Target, a PadR family transcriptional regulator from Terriglobus: MSDLLLNAPDLMILLAILRLGEEAYGVPLCDEISSLTGKSAALASIYKTLERLEAAGLIASRMGQPSAERGGRAKRFVRVTDQGLRAIDHTRTSLNQLWQDVPSFANGAKTRGAR

Starting nanobody: QVQLQESGGGLVQAGGSLRLSCAVSGITFTILGMYWYRQAPGKQRELVAIIRFVGSTKYADSAKGRFTISRDNTKNTVYLQMDNLKPEDTAVYYCNAYTSYDDYWGQGTQVTVSS

Folding the sequences together gives this model.
């Protein structure tokens, strides 16, 4: 259970897998993360993270059909397992609890109970 | 004992509308996406529409602008609203549940569009 609290890179990749659904494999994952974070993501780093997440049981993979556009290589599609979903939820809940104790950073929140 | 039960198929004249439903029962895994496929006689099964866990949708070119996929998470039910039907939409329509464990298929419902 202590291993279910995700670091930010692992959380982001798991969420990108959920966003891409049936199209989740290395290249679209890299593009999704780069687009949403504004930072270039290296495909090799994505593959290393996917390997680690699968070894931890947080994702599962299946092979797609080979494509001439990829030099005949099959695409390795990934999905989030129930264990991965629980890890995402645990991480979100933990962050929300910690965030709940942090006061507003907005200046000028002076009225309590005002309509 | 996962069961997918399609309904709402039938005979309709060209230009008409049908609403397909797919109810999922007996599932202990998380639904990551619901898909509609169709298969016309002598043709390969083809994707029609997707609704993903995060709510995003995707449509085949032949369905864009005429078909709408939606879901009711409280009933574990997905719908395919099919408007402006054409004879070429005649097919058996299948729902598919893409889950955190495996994929599950319904038995199909016949849609026949006459003109």
């Amino acid at each position: 259970m202590s291993d279910l609290l995700l670091n930010a890179p692992d959380l982001m990749i798991l969420l990108a897998i959920l966003r891409l659904g049936e199209e989740a494999y290395g290249v679209p994952l890299c593009d999704e993360i780069s687009s949403l974070t504004g930072k270039s993501a290296a495909l090799a780093s994505i593959y290393k993270t996917l390997e680690r997440l699968e070894a931890a049981g947080l994702i599962a993979s299946r092979m797609g059909q080979p494509s001439a556009e990829r030099g005949g290589r099959a695409k390795r599609f990934v999905r989030v397992t129930d264990q991965g979903l629980r890890a995402i939820d645990h991480t979100r809940t933990s962050l929300n609890q910690l965030w709940q104790d942090v006061p507003s950073f907005a200046n000028g929140a002076k009225t309590r109970g005002a309509r | 004992q996962v069961q997918l039960q399609e309904s709402g198929g039938g005979l309709v004249q060209a230009g008409g509308s049908l609403r397909l439903s797919c109810a999922v029962s007996g599932i202990t895994f998380t639904i990551l996406g619901m898909y509609w496929y169709r298969q016309a006689p002598g043709k390969q099964r083809e994707l029609v529409a997707i609704i993903r866990f995060v709510g995003s949708t995707k449509y085949a070119d032949s369905a864009k602008g005429r078909f709408t996929i939606s879901r009711d998470n409280t009933k574990n039910t997905v719908y395919l609203q099919m408007d402006n039907l054409k004879p070429e939409d005649t097919a058996v329509y299948y729902c598919n549940a893409y889950t955190s464990y495996d994929d599950y298929w319904g038995q199909g419902t016949q849609v026949t569009v006459s003109s």

The target site combines helix residues Leu18, Arg19, Leu20, Asp82 and Leu85, strand residues Arg62, Val78, Arg79 and Val80, and loop residues Gly21, Glu22, Glu23 and Thr81. Every edit is in the nanobody, and numbering is sequential along each chain. All structures and binding effects here are computed, not measured.

## Variant 1

What do phenylalanine 53 to glutamate, serine 100 to alanine and tyrosine 101 to glutamate do to predicted affinity? They lower it sharply. Phe53 in CDR2 rests on target Leu18. In CDR3, Ser100 hydrogen-bonds to target Asp82, and Tyr101's backbone to Arg79. The variant has no reliable pose, perhaps because it removes a hydroxyl and puts charge against a leucine.

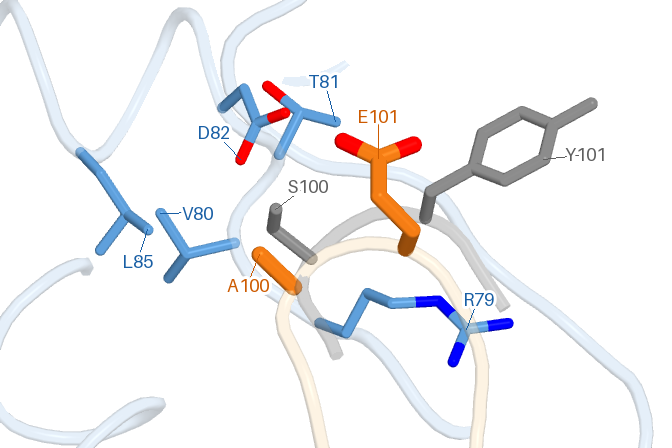
Serine 100 to alanine and tyrosine 101 to glutamate near target Arg79 and Asp82, with old side chains gray, new ones orange and target residues blue. Here and below, any dashes link polar atoms that lie close in one sampled model; some don't hold up in repeat predictions, and the text doesn't count them.

## Variant 2

Does serine 100 to asparagine undermine the working design's predicted binding? Yes, it does. Serine fits against target Thr81 and Asp82, while asparagine yields no trustworthy pose. Its longer amide may be unable to reproduce the hydroxyl's bond.

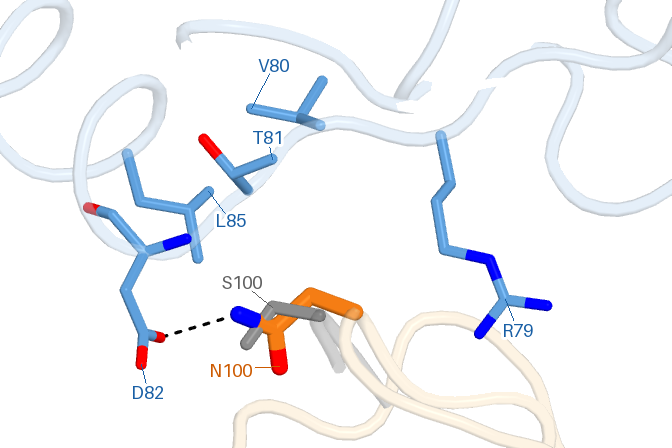
Serine 100 to asparagine beside target Thr81 and Asp82.

## Variant 3

Would tyrosine 35 to tryptophan, phenylalanine 53 to aspartate and tyrosine 101 to glutamine change modelled binding? Yes, it becomes much weaker. Tyr35 in CDR1 lies against target Glu22, where tryptophan may be too bulky, and aspartate is an unlikely partner for Leu18. The new contacts cannot be established.

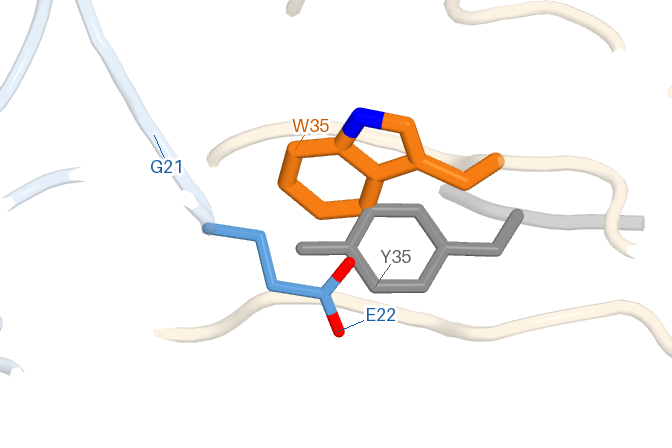
Tyrosine 35 to tryptophan near target Gly21 and Glu22.

## Variant 4

Is the variant with serine 100 to threonine and aspartate 102 to glutamate a poorer predicted binder? No, a better one, and it becomes the working design. Thr100 keeps the hydrogen bond to target Asp82 and extends its packing to Val80 and Leu85. Position 102 only grazes Arg79 either way. Threonine's added methyl is the likelier cause, though neither edit is tested alone.

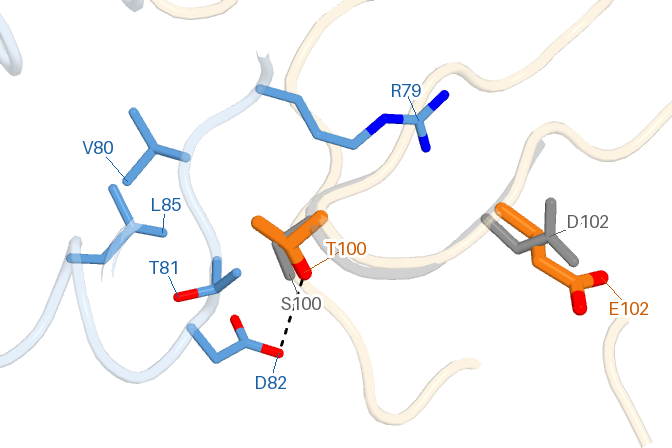
Serine 100 to threonine and aspartate 102 to glutamate along target Arg79 to Asp82 and Leu85.

## Variant 5

Suppose isoleucine 50 to leucine and threonine 100 to aspartate were present. Would predicted binding suffer? Yes, badly, and the pose becomes uncertain. Aspartate would face target Asp82 with a like charge, while leucine reshapes a CDR2 side chain that sits against Glu22.

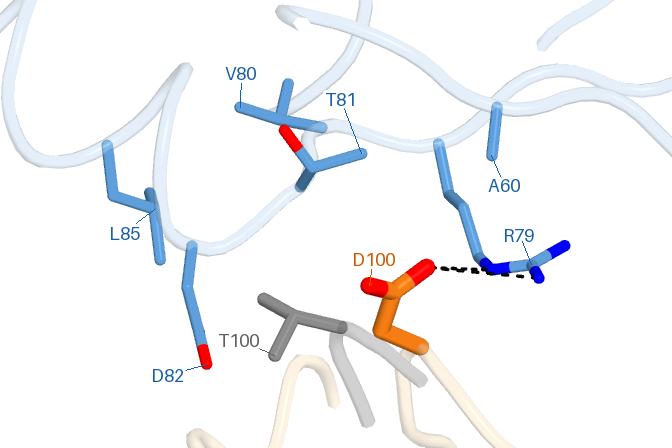
Threonine 100 to aspartate near target Thr81 and Asp82.

## Variant 6

Predicted gain, loss or no change from leucine 32 to glycine and tyrosine 35 to lysine? A large loss, with no dependable pose. Leu32 only brushes target Leu18, Arg79 and Val80, but glycine may loosen CDR1. Lysine could in principle pair with Glu22, yet it gives up the ring that packs there.

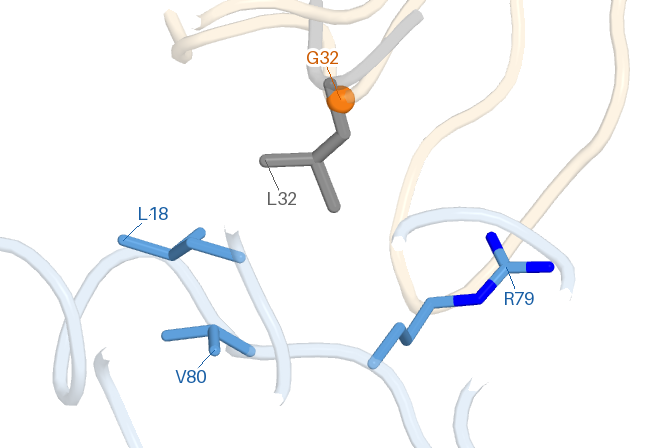
Leucine 32 to glycine, overlaid on the earlier pose, near target Leu18, Arg79 and Val80.

## Variant 7

What do threonine 30 to lysine, arginine 52 to isoleucine and threonine 99 to isoleucine do to computed affinity? It drops steeply, and placement becomes unreliable. Thr30 hydrogen-bonds to target Asp82, Arg52 forms a salt bridge with Glu22, and Thr99's backbone bonds to Arg79. Isoleucine cannot make that salt bridge, which is one plausible cause.

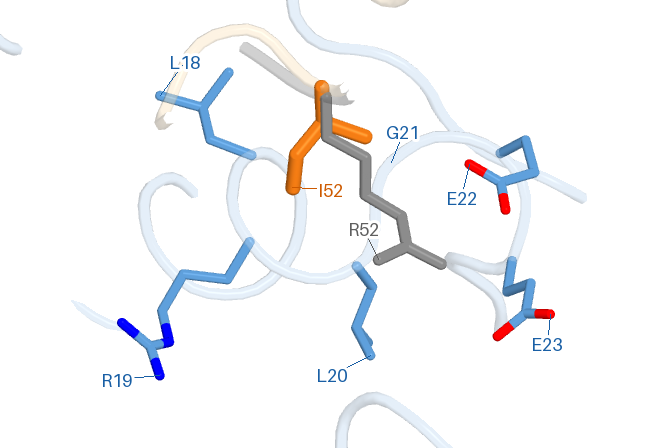
Arginine 52 to isoleucine, overlaid on the earlier pose, beside target Leu18 to Glu23.

## Variant 8

Do arginine 52 to histidine, threonine 100 to valine and tyrosine 101 to methionine undermine predicted binding? Yes, severely; no convincing pose emerges. Histidine is short and mostly neutral, a doubtful partner for target Glu22. Valine has threonine's shape but no hydroxyl for Asp82.

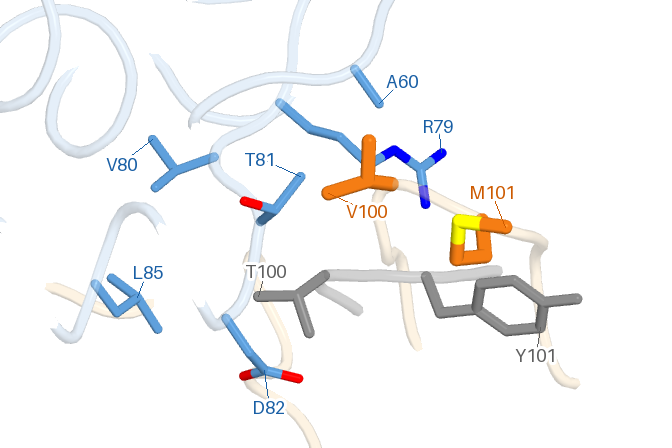
Threonine 100 to valine and tyrosine 101 to methionine, overlaid on the earlier pose, near target Arg79 and Asp82.

## Variant 9

Would valine 54 to leucine and glutamate 102 to leucine alter expected binding? Yes, it weakens greatly, and the pose is unresolved. Val54 nestles against target Leu18 and Arg19, where leucine may not fit. The other edit removes an acid near Arg79. These modest contacts do not explain so large a fall.

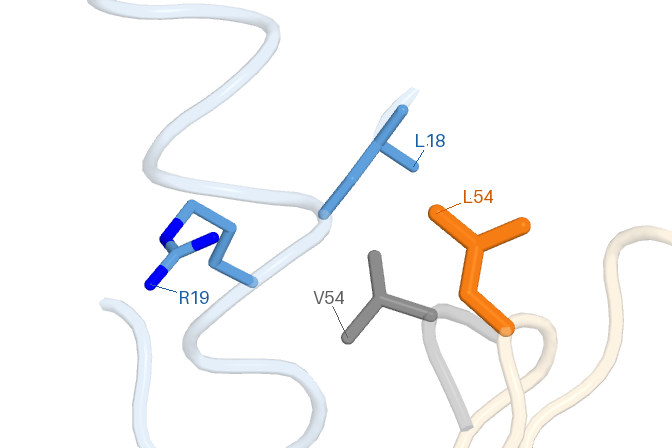
Valine 54 to leucine, overlaid on the earlier pose, beside target Leu18 and Arg19.

## Variant 10

Is the tyrosine 98 to arginine variant a poorer predicted binder? No, it is better, and the edit is carried forward. Like tyrosine, this CDR3 arginine lies against target Arg79, but it also hydrogen-bonds to the backbone of Val78. That bond apparently outweighs having positive charges close together.

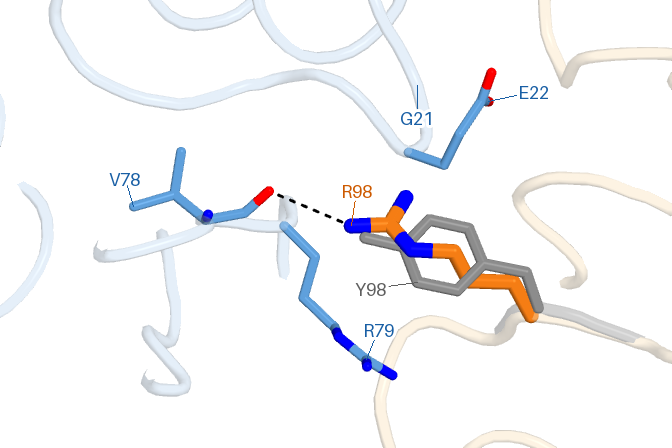
Tyrosine 98 to arginine among target Glu22, Val78 and Arg79.

## Variant 11

Suppose arginine 52 to alanine, valine 54 to tryptophan and threonine 100 to phenylalanine were present. Would modelled binding be poorer? Yes, far poorer, without a credible pose. The side chains that bond to target Glu22 and Asp82 are gone, and large rings may crowd spots that held small residues.

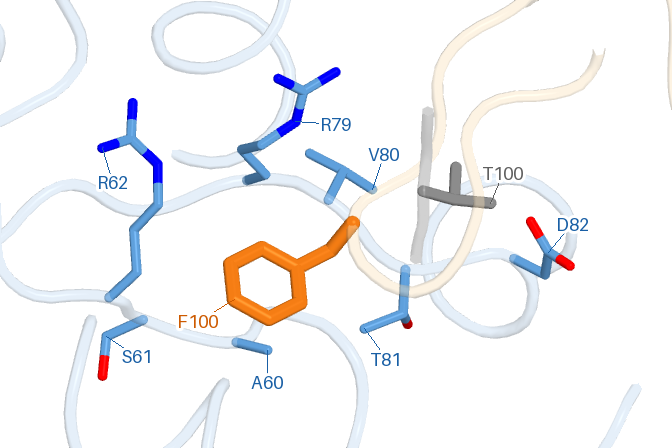
Threonine 100 to phenylalanine near target Val80, Thr81 and Asp82.

## Variant 12

Predicted gain, loss or no change from phenylalanine 29 to methionine, threonine 99 to isoleucine and glutamate 102 to aspartate? A heavy loss, with the pose in doubt. Phe29 hardly reaches target Asp82, Glu102 skims Arg62 and Arg79, and Thr99 bonds to Arg79 through its backbone. These contacts explain little; altered loop shape is one possibility.

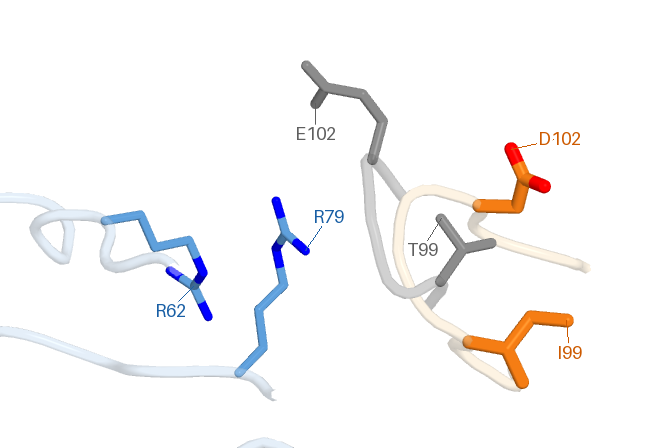
Threonine 99 to isoleucine and glutamate 102 to aspartate near target Arg62 and Arg79.

## Variant 13

What does arginine 52 to tyrosine do to predicted affinity? It lowers it. Tyrosine leans on target Gly21 and hydrogen-bonds to Glu22, but the salt bridge disappears, as does binder Phe53's packing on Leu18. A neutral hydrogen bond seems an incomplete substitute for the charge pair.

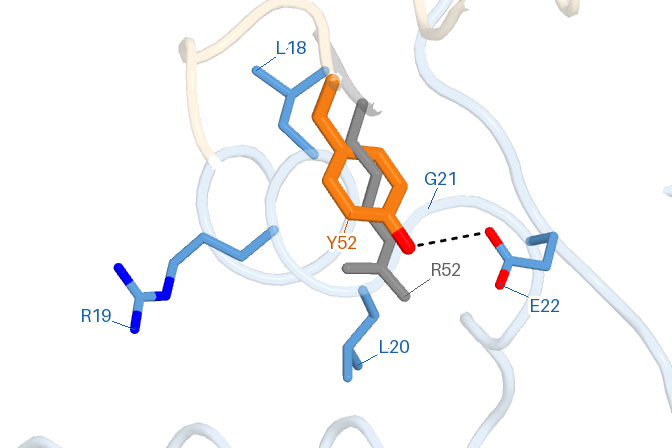
Arginine 52 to tyrosine beside target Gly21 and Glu22.

## Variant 14

Do threonine 28 to alanine, arginine 98 to glutamine and tyrosine 101 to lysine undermine computed binding? Yes, greatly, leaving no secure pose. Thr28 has only marginal contact with target Asp82. Glutamine may fall short of the Val78 backbone, and lysine brings positive charge near Arg62 and Arg79.

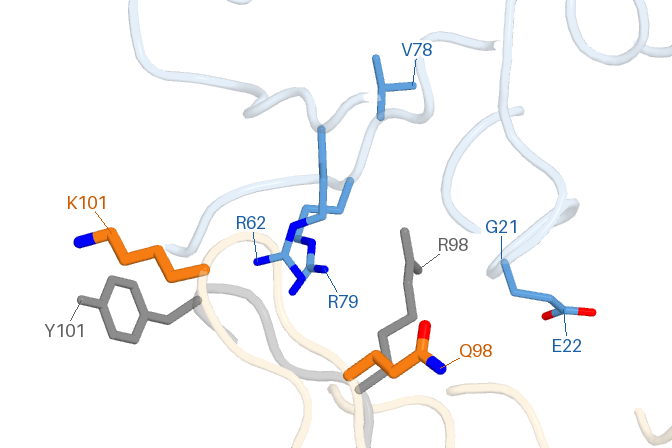
Arginine 98 to glutamine and tyrosine 101 to lysine, overlaid on the earlier pose, near target Arg62, Val78 and Arg79.

## Variant 15

Would methionine 34 to threonine, serine 56 to isoleucine and tyrosine 101 to alanine change predicted binding? Yes, it strengthens, and all three join the working design. Ile56 in CDR2 packs against target Arg19, which serine scarcely reached. The backbone bond from position 101 moves from Arg79 to Arg62, while position 34 has no lasting target contact before or after.

Binder Leu32 also settles on Arg79, and Arg52 gains packing on Leu20 and a bond to the Arg19 backbone. This suggests a closer overall fit, though no single edit can take the credit.

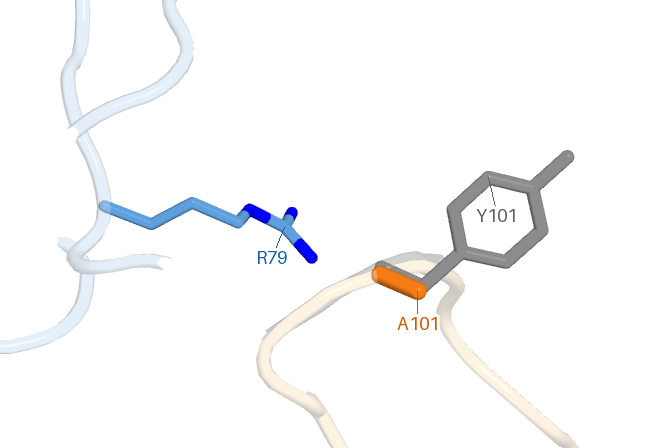
Tyrosine 101 to alanine near target Arg79.

## Variant 16

Is the variant with arginine 52 to tyrosine and threonine 100 to histidine a poorer predicted binder? Yes, by a wide margin. Tyr52 touches only target Gly21, losing the Glu22 salt bridge and the backbone bonds to Arg19 and Leu20. His100 keeps Thr81 but loses Asp82. Binder Arg98 trades its Val78 bond for a salt bridge with Glu22, which evidently does not compensate.

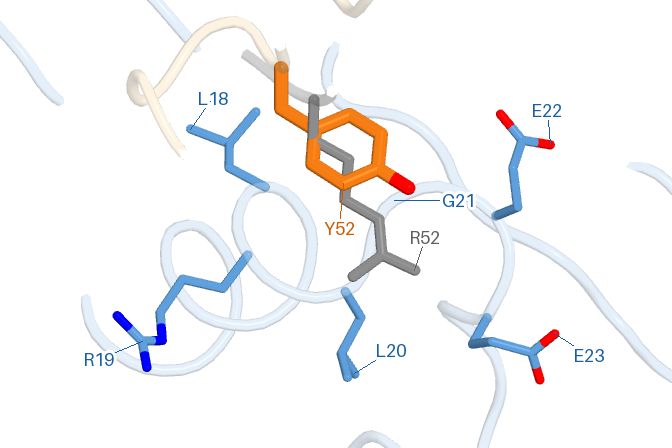
Arginine 52 to tyrosine beside target Arg19 to Glu22.

## Variant 17

Suppose leucine 32 to tyrosine and arginine 98 to glycine were present. Would expected binding decline? Yes, drastically, and the binder cannot be placed reliably. Glycine has no side chain to reach target Glu22, Val78 or Arg79, and tyrosine may crowd Arg79 where leucine fitted.

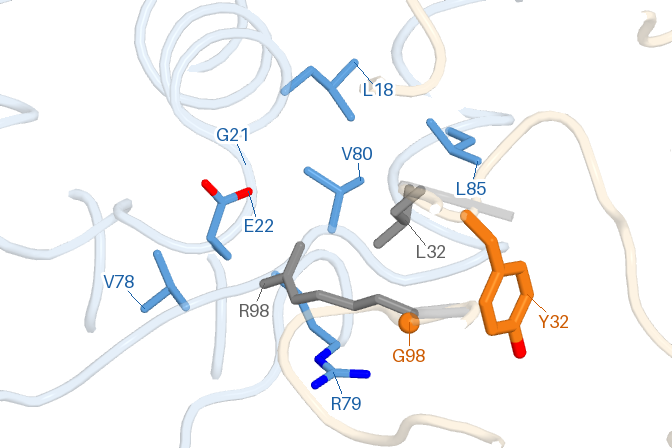
Arginine 98 to glycine and leucine 32 to tyrosine, overlaid on the earlier pose, near target Glu22, Val78 and Arg79.

## Variant 18

Predicted gain, loss or no change from threonine 30 to valine? A loss. Valine still packs against target Leu85, but the side-chain and backbone hydrogen bonds to Asp82 vanish. Since the shapes are so similar, the hydroxyl is probably what matters.

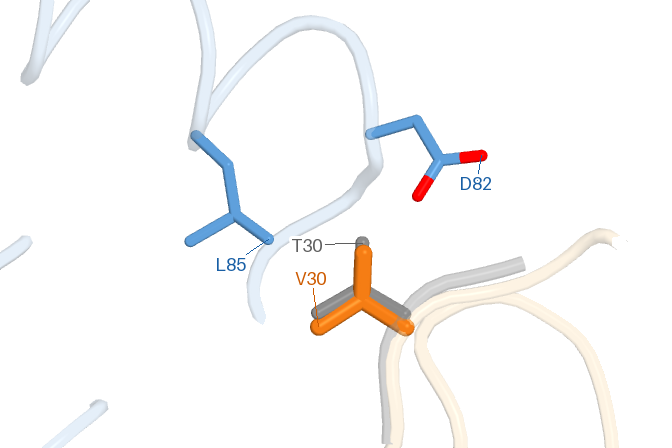
Threonine 30 to valine beside target Asp82 and Leu85.

## What this target wants

The best design is variant 15, which also carries the edits of variants 4 and 10. It has a confidently modelled interface and is predicted to bind far better than the start.

Final sequence: QVQLQESGGGLVQAGGSLRLSCAVSGITFTILGTYWYRQAPGKQRELVAIIRFVGITKYADSAKGRFTISRDNTKNTVYLQMDNLKPEDTAVYYCNARTTAEDYWGQGTQVTVSS

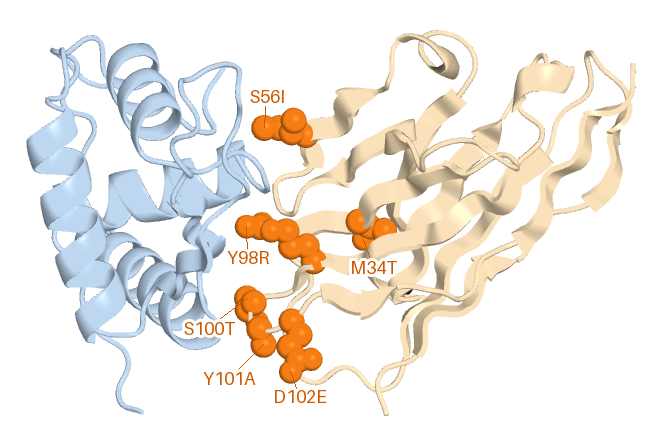
The final complex, with the target pale blue, the binder pale orange and side chains that differ from the start as orange spheres.

The predictions favor small hydroxyl side chains at binder positions 30 and 100, both ideally threonine, to meet target Asp82. They favor arginine at 52, for Glu22 and the neighboring backbone, and at 98, for the Val78 backbone. Single edits support the importance of all four positions.

The supporting contacts are less well isolated. Binder Phe53, Val54 and Ile56 provide hydrophobic cover for target Leu18 and Arg19, while Tyr35 and Ile50 flank Glu22. Binder Leu32, Asp103 and the Thr99 backbone hold target Arg79, and the Ala101 backbone reaches Arg62.

The predictions argue against removing either hydroxyl or replacing Arg52. More tentatively, since these edits come in groups, they also discourage acids at 53 or 100 and bulky rings at 54 or 100.